The most distinctive feature of this binding site is a single lysine, a positive charge on a helix whose neighbours are largely greasy. The target that carries it is a RelE/ParE family toxin from Betaproteobacteria, part of a type II toxin-antitoxin system, and the chain shown may be only one of its domains. The binder is a nanobody. Everything below is computed, not measured: a structure prediction model supplied both the contacts and the interface score behind each verdict, and no assay was run.

Target sequence: MNNLWRVQLTDRAEVDLISIKIWTTEKFGASQAAKYLEVITSALEDLMTGPEPIGSKSREEIGPNIRSLHVQRRGNKGRHLLVFKEARNQTIEVLRLLHDSMDLTRHSLESKIDQK

Starting nanobody: QVQLQESGGGLVQAGGSLRLSCAASGRIFGIYYMGWYRQAPGKERELVATITSTGRTYYADSVRGRFTIARDNAKNTVYLQMNSLNPEDTAVYYCNALIRESSGGSASEYWGQGTQVTVSS

The predicted pose of the binder on its target:
């Protein structure tokens, strides 16, 4: 029996990935950008365990069933949050990848509008 | 093992056109973004264009309106149509992609070997 969840990025979340790559490359160079993309995408794997992975937080102030997970993990540095929700067919839908200094209510409201 | 293979570079006169292709091969679960960078002698590698898995595009200001990026998801291939070329477009062009290794979203970034584009005046 396969109890793993699929992880799917919205188009806006893929745009966020591109933006992170571009910014990180400009500030720290291509090698560091590649390493950081690995940190971010390995954090996406934590979502395969289900809609409430360890370390995630409920974000009901942003919208129903929305949660976040910080990409910083033991031994890794990171400044981004995965913003996600449970979707149909045992799928986690990643809505945004936001810098942890951002106002989540403002930026997540924009994401909710885009999803509608 | 995953590989990106560019093709389509060469020598062209100013005002001319070229079409670059880049195919990803190997064990590929999926590809987030694909794109093109370029590096002229003595300069840093710079973004030219990128495209998401659903077709959303981004272009450097220097190429907007002249270059078009497109992708064929069934072939894991990205294209760059370059029109109205000028000598400042002379560079080695590199394919880039963020390629998924599983359904969980984990991915690694890959680069092609580069293809030379030379625009003569």
């Amino acid at each position: 029996m396969n109890n793993l969840w699929r992880v799917q990025l919205t188009d806006r979340a893929e745009v966020d990935l591109i933006s992170i790559k571009i910014w990180t490359t400009e500030k720290f160079g291509a090698s560091q950008a590649a390493k950081y993309l690995e940190v971010i995408t390995s954090a996406l794997e934590d979502l395969m365990t289900g809609p409430e992975p360890i370390g995630s937080k409920s974000r009901e102030e942003i919208g129903p069933n929305i949660r976040s997970l910080h990409v910083q993990r033991r031994g890794n540095k990171g400044r981004h949050l995965l913003v996600f929700k449970e979707a149909r067919n045992q799928t986690i839908e990643v809505l945004r990848l936001l810098h942890d200094s951002m106002d989540l209510t403002r930026h997540s409201l924009e994401s909710k509008i885009d999803q509608k | 093992q995953v590989q990106l293979q560019e093709s389509g570079g060469g020598l062209v006169q100013a005002g001319g056109s070229l079409r670059l292709s880049c195919a990803a091969s190997g064990r590929i679960f999926g590809i987030y973004y694909m794109g093109w960078y370029r590096q002229a002698p003595g300069k840093e590698r710079e973004l030219v264009a990128t495209i998401t898995s659903t077709g959303r595009t981004y272009y450097a200001d220097s190429v907007r309106g002249r270059f078009t990026i497109a992708r064929d998801n069934a072939k894991n291939t990205v294209y760059l149509q370059m029109n109205s070329l000028n000598p400042e477009d002379t560079a080695v062009y590199y394919c880039n992609a963020l390629i998924r290794e599983s359904s969980g979203g984990s991915a690694s970034e890959y680069w092609g070997q580069g293809t030379q584009v030379t625009v003569s005046s």

Residues are numbered sequentially along each chain. The lysine is target K21. In the starting model, binder Y33, Y37, N96 and E109 all contacted it, E109 through a salt bridge. Beside it, target L17 and I18 formed a greasy patch, and further along lay the acidic D11 and E14, which faced the binder's CDR2. The binder's CDR3 reached target V7, T41 and E45.

The first mutant carried Y32V and S106A. In CDR1, Y32 lay against target L9, E14 and L17; in CDR3, S106 hydrogen-bonded to E45. The way I see it, this pair was a large predicted loss for binding. V32 kept only E14, A106 touched E45 and M48, and the pose shifted, costing A107 its contacts with T41. Valine was probably too small to replace the tyrosine ring.

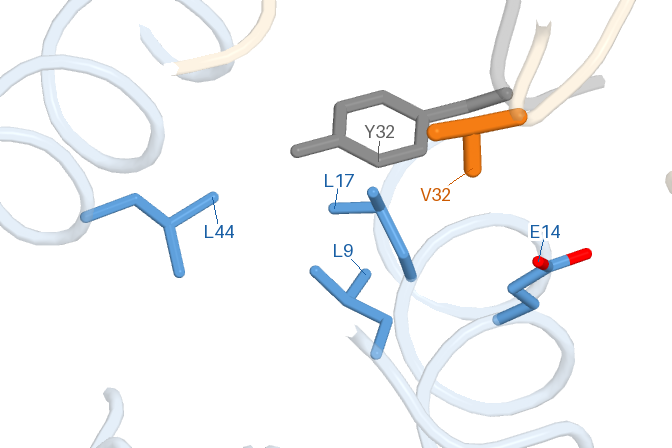
Y32V near target L9, E14, L17 and L44, with the old side chain gray, the new one orange and the target residues blue. Here and below, any dashes link polar atoms that lie close in one sampled model; a bond that most other predictions lack is treated as absent in the text.

The next mutant combined Y33T, T52I, S102D and A107K. Y33 covered L17, I18 and K21; T52 hydrogen-bonded to D11; S102 sat loosely near E45; A107 met T41. Following these substitutions, the complex with the target was predicted to be much less stable. The model gave no reliable pose, so new contacts could not be read. One likely factor is that threonine lacks the aromatic surface Y33 had offered.

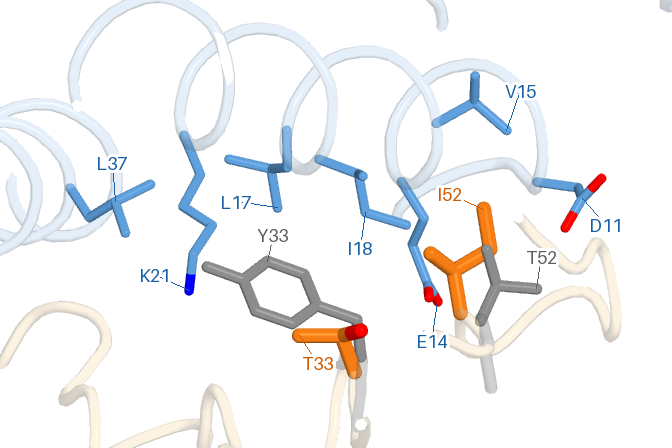
Y33T and T52I laid onto the earlier pose, near target D11, E14, L17, I18 and K21.

Y33R, T52F, S53Y and S106G were then tried together. The old Y33, T52 and S106 made the contacts already described, while S53 hydrogen-bonded to E14 through both its backbone and its side chain. Owing to this set, the modelled complex weakened greatly, again without a trustworthy pose. R33 would have brought a positive charge towards K21, a plausible source of repulsion.

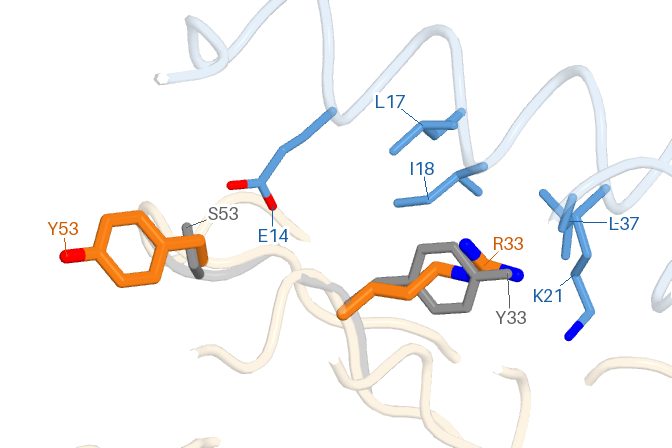
Y33R and S53Y laid onto the earlier pose, near target E14, L17, I18, K21 and L37.

Another mutant carried Y32K, T52G, G104R and G105R. Besides Y32 and T52, it altered two CDR3 glycines that lay close to target L44 without firm contact. I would call this combination a large predicted loss for binding. No dependable pose emerged. Glycine has no side chain with which to keep T52's hydrogen bond to D11, which may have contributed.

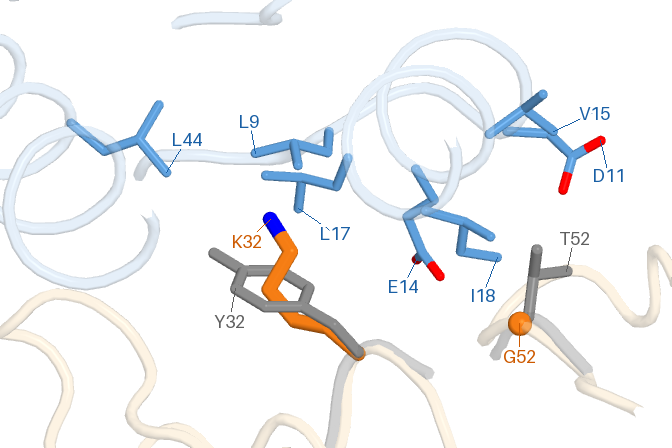
Y32K and T52G laid onto the earlier pose, near target L9, D11, E14 and L17.

Y32D and S106T returned to the two positions of the first mutant, where Y32 met L9, E14 and L17, and S106 met E45. Following the change, the complex with the target was computed to be much less stable, and its pose was too uncertain to interpret. An aspartate at 32 would have put a negative charge near E14, an unfavourable pairing.

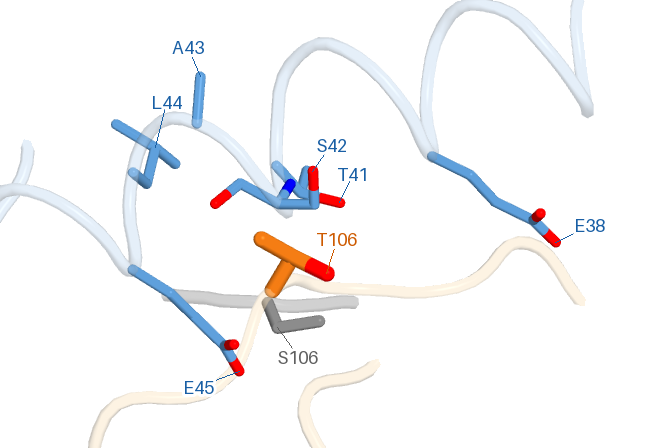
S106T laid onto the earlier pose, near target T41, S42, L44 and E45.

F29K and S53R came next. F29, in CDR1, had no steady contact with the target; S53 held E14 by its two hydrogen bonds. Owing to the pair, the complex was predicted to strengthen, and both substitutions entered the working design. K29 still touched nothing steadily. R53 kept its backbone hydrogen bond to E14, added a salt bridge to it, and hydrogen-bonded through its side chain to the backbone of L9. Opposite charges make R53 the likelier contributor, though the two were not separated.

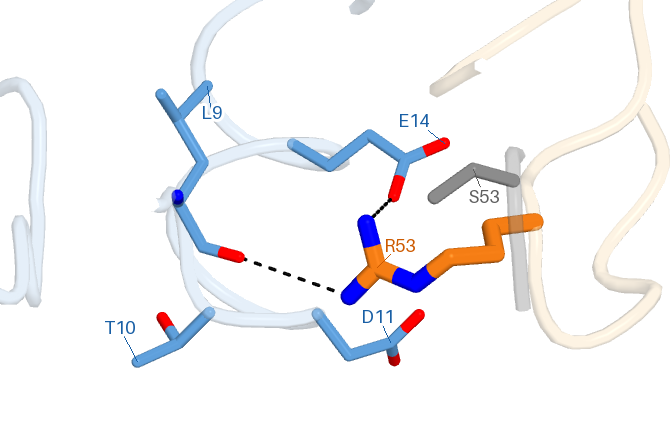
S53R near target L9, T10, D11 and E14.

L98Y and S106M were tested on this new working design. L98 sat loosely near L17 and T41, while S106 now touched L44 and E45. To my reading the pair was a non-event for predicted binding, and it was not carried forward. Y98 did gain contacts with L17 and L37 and a hydrogen bond to T41, and M106 added V7. The contacts do not explain why these gains left the ranking about level.

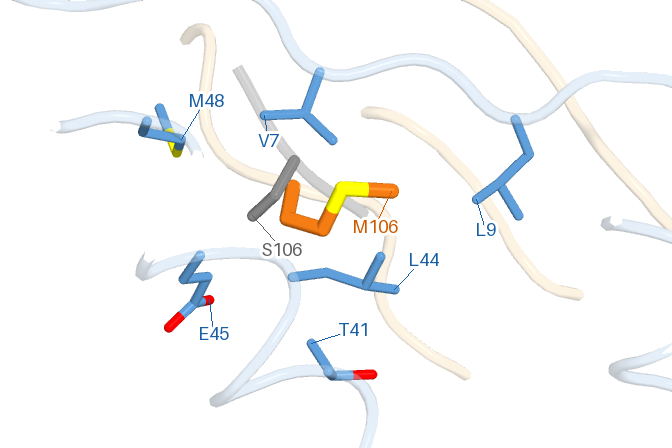
S106M near target V7, L9, T41, L44, E45 and M48.

The next mutant joined Y58F, L98E, S106G and S108G. Y58, in CDR2, lay on I18; L98 and S106 were as before; S108 had no steady contact. Following these four substitutions, the complex with the target was expected to be much less stable, with no credible pose. A likely contributor is the charge that L98E would have set beside the greasy L17.

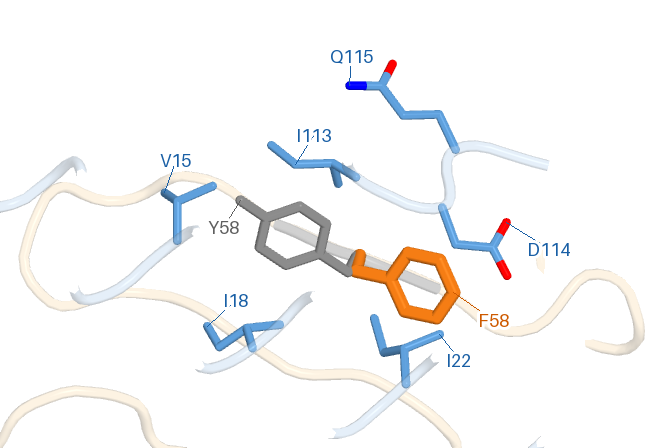
Y58F laid onto the earlier pose, near target V15, I18 and I22.

R53Q, S102V, S106P and S108G followed. R53 held E14 and the backbone of L9, S106 touched L44 and E45, and the other two residues made no steady contact. Owing to this set, the predicted complex weakened greatly. The pose shifted, Q53 was left only near E14, and P106 moved to T41 and S42. Uncharged glutamine cannot form the salt bridge that arginine had made, which probably mattered.

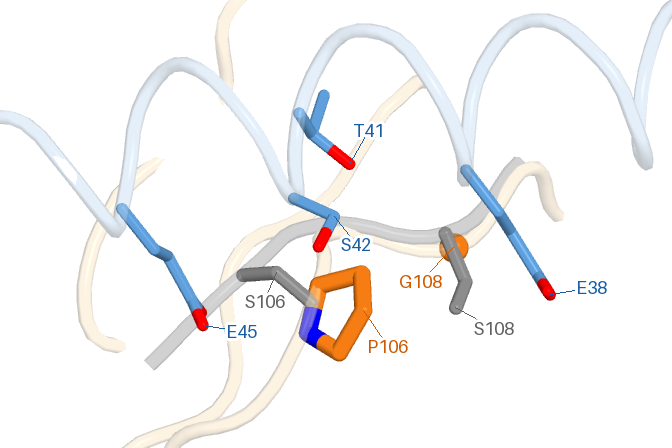
S106P and S108G, with the old binder laid onto the new pose, near target E38, T41, S42 and E45.

A smaller change paired Y58F with S102V. Y58 rested on I18, and S102 had no steady contact. I read this as a non-event for predicted binding, and the working design stayed as it was. F58 still covered I18 and also reached I22, while V102 touched nothing steadily. The ring, which both residues share, seems to have been enough here.

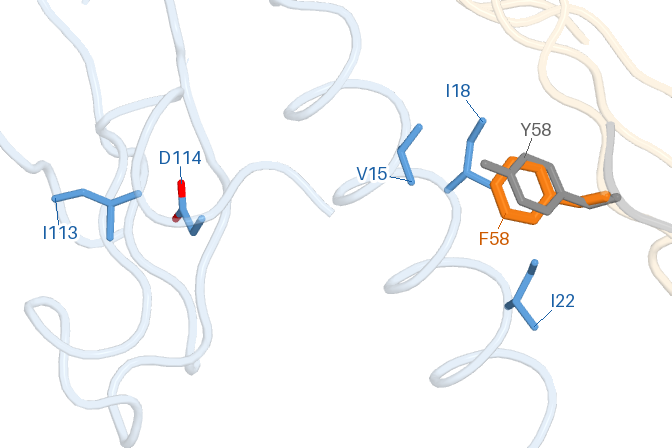
Y58F near target V15, I18, I22, I113 and D114.

L98Y was then combined with E109D. L98 sat near L17 and T41; E109 formed its salt bridge with K21 and also lay against L37. Following the change, the complex with the target was predicted to be much less stable. Y98 gained L17 and a hydrogen bond to T41, and D109 kept the salt bridge but lost L37. Aspartate's shorter side chain may account for that lost contact.

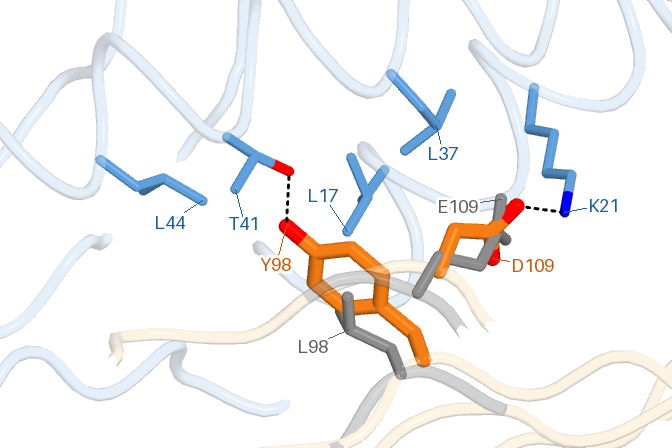
L98Y and E109D near target L17, K21, L37, T41 and L44.

G105H and S106D altered neighbouring CDR3 residues. G105 lay loosely near V7 and M48, and S106 touched L44 and E45. Owing to the pair, the modelled complex weakened, though less drastically than in most of the losses so far. H105 had no steady contact, and D106 met only M48. An acidic residue at 106 probably suited neither greasy L44 nor acidic E45.

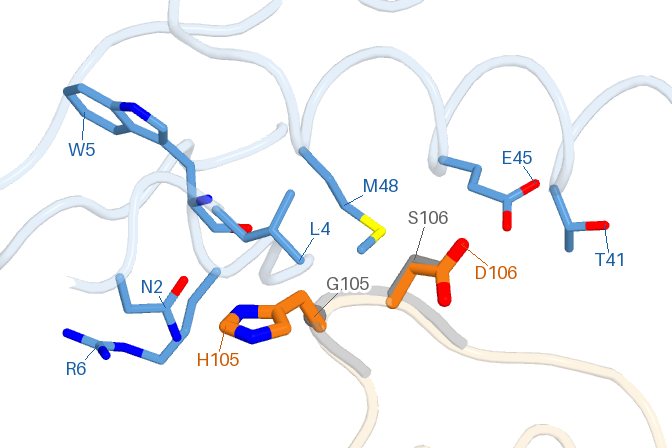
G105H and S106D near target W5, R6, T41, E45 and M48.

N96L and G104P were introduced together. N96 hydrogen-bonded to K21, and G104 lay near M48. In my view the mutant was a large predicted loss for binding, and no pose could be trusted. Leucine cannot form the hydrogen bond that N96 had made to the lysine, a likely part of the cost.

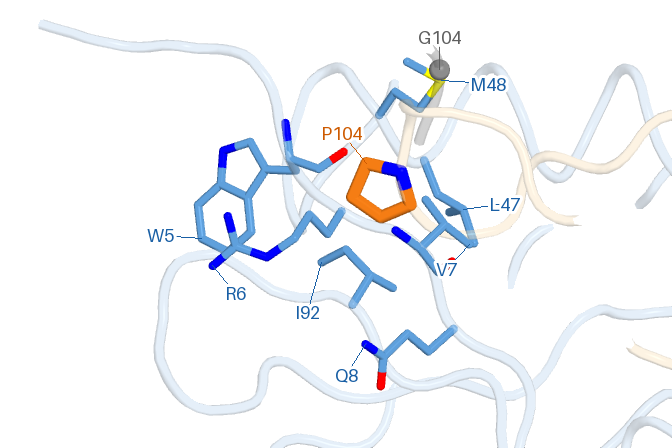
G104P laid onto the earlier pose, near target W5, R6, V7, L47 and M48.

R56Q and S106M came next. R56, in CDR2, made a salt bridge with D11 and covered V15; S106 touched L44 and E45. Following these substitutions, the complex with the target was predicted to be more stable, and both joined the working design. Q56 was left only near V15, while M106 reached V7, L44, E45 and M48. Methionine's larger, greasy side chain fits that surface, but the contacts do not explain why losing the R56 salt bridge was tolerated.

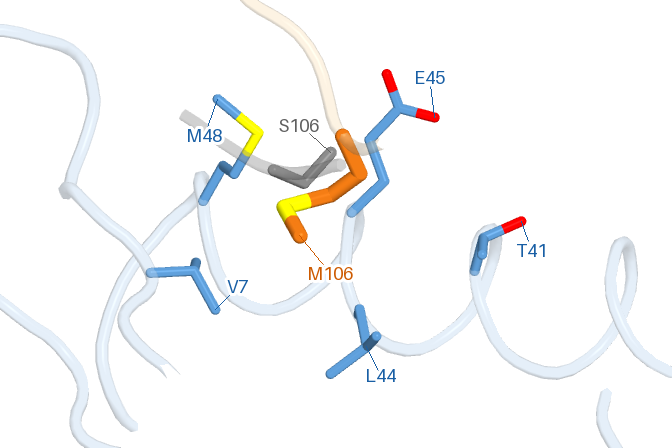
S106M near target V7, T41, L44, E45 and M48.

Y33T was then tried with R53W. Y33 now rested on I18, and R53 formed salt bridges with both D11 and E14. Owing to the two substitutions, the predicted complex weakened greatly, and its pose was unreliable. Tryptophan carries no charge with which to answer the two acids, a probable part of the loss.

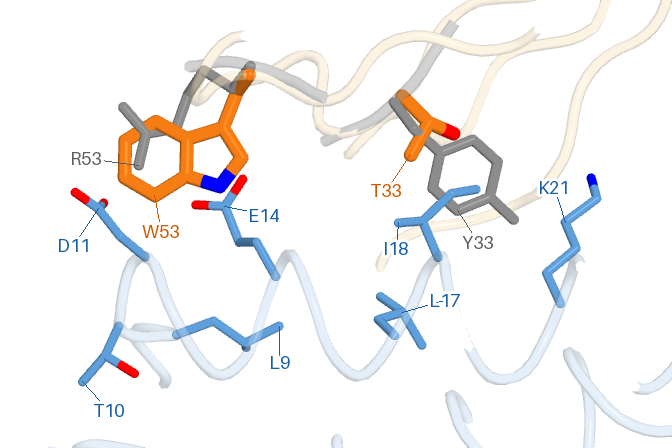
Y33T and R53W laid onto the earlier pose, near target D11, E14, L17, I18 and K21.

L98D and E109S changed two CDR3 positions. L98 now lay firmly on L17, while E109 held K21 and touched L37. As I see it, the pair was a large predicted loss for binding, with no pose firm enough to read. Serine has no charge to pair with K21, which probably hurt.

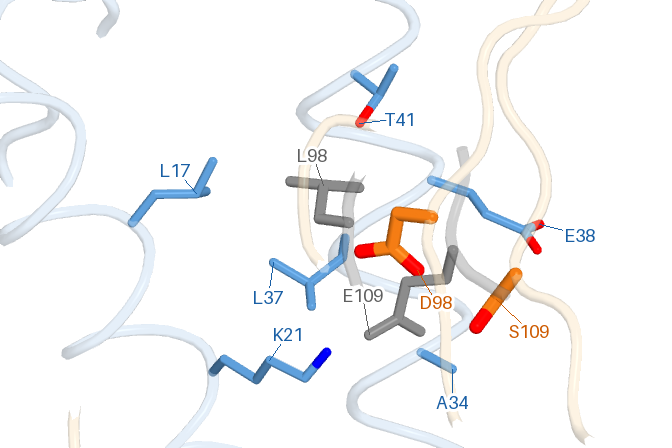
L98D and E109S near target L17, K21, L37 and T41.

Y33W, T54A, L98Y and S102V formed the next mutant. Y33 rested on I18 and L98 on L17; T54 was merely near D11, and S102 had no steady contact. Following these substitutions, the complex with the target was computed to be more stable, and all four were carried forward. W33 spread over L17, I18, K21 and L37 and hydrogen-bonded to E14 through its backbone. Y98 covered L17 and L37 and hydrogen-bonded to T41. A54 and V102 gained nothing steady. The larger aromatic surface at 33 is a reasonable explanation, but no mutant isolated it.

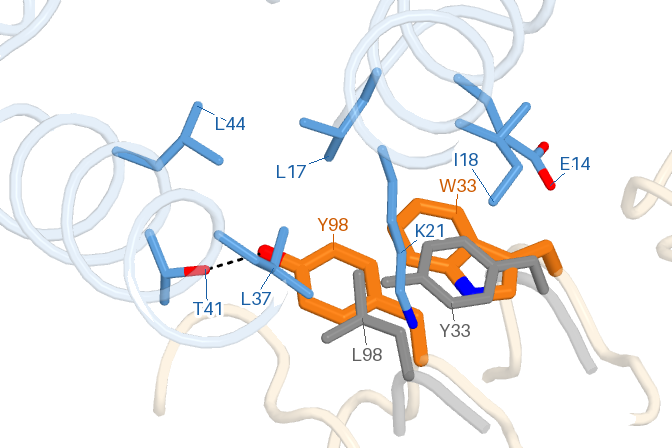
Y33W and L98Y near target E14, L17, I18, K21, L37 and T41.

Y32T, N96L, Y98E and A107Y were tried on that working design. Y32 met L9 and E14, N96 held K21, Y98 made the contacts just described, and A107 sat near T41. Owing to this set, the modelled complex weakened greatly and no reliable pose was found. Swapping Y98 for a charged glutamate beside two leucines is one likely cause among several.

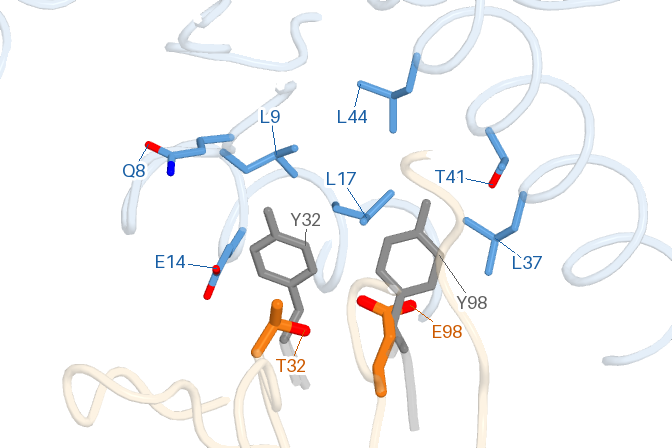
Y32T and Y98E laid onto the earlier pose, near target L9, E14, L17, L37 and T41.

The best design overall was therefore the mutant with Y33W, T54A, L98Y and S102V, built on the earlier F29K, S53R, R56Q and S106M. Its predicted binding was far stronger than that of the starting nanobody, and its modelled interface was confident.

Final nanobody: QVQLQESGGGLVQAGGSLRLSCAASGRIKGIYWMGWYRQAPGKERELVATITRAGQTYYADSVRGRFTIARDNAKNTVYLQMNSLNPEDTAVYYCNAYIREVSGGMASEYWGQGTQVTVSS

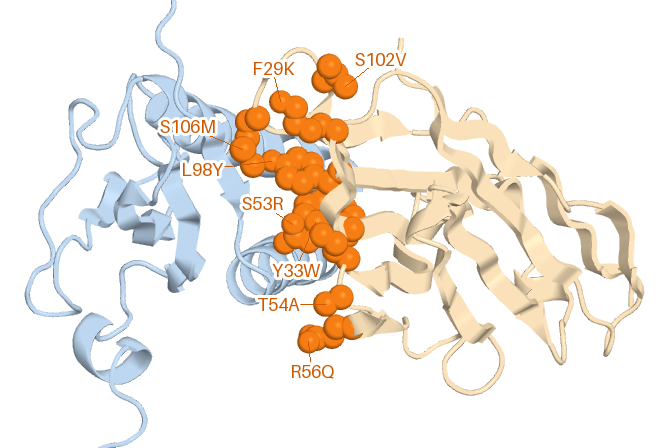
The whole final complex, with the target pale blue, the binder pale orange and the side chains that differ from the start as orange spheres.

What the predictions favor is a binder that matches greasy surface with aromatic or greasy side chains and answers each charge with its opposite. For the leucines and isoleucine around K21, they favor a broad aromatic residue at 33, with tryptophan in the best design; threonine and arginine there appeared only in losing mutants. Tyrosine at 32 is worth keeping, since valine, lysine, aspartate and threonine all came with large losses, though always alongside other changes.

For D11 and E14, the predictions favor arginine at 53; tyrosine, glutamine and tryptophan all appeared in losing sets. T52 also seems best left alone, but R56 proved dispensable in a winning pair. For K21 itself, they favor keeping N96 and the full-length glutamate at 109.

In CDR3, position 98 suits leucine or tyrosine, and acidic residues there accompanied large losses. Position 106 accepted methionine, neutral in one pairing and part of a gain in another, whereas alanine, glycine, threonine, proline and aspartate all featured in losses. Changes at G104, G105 and A107 also appeared only in losing mutants, so those positions call for caution. Y58 can apparently lose its hydroxyl at little cost. Because substitutions nearly always came in groups, these are leanings to test one at a time, not settled rules.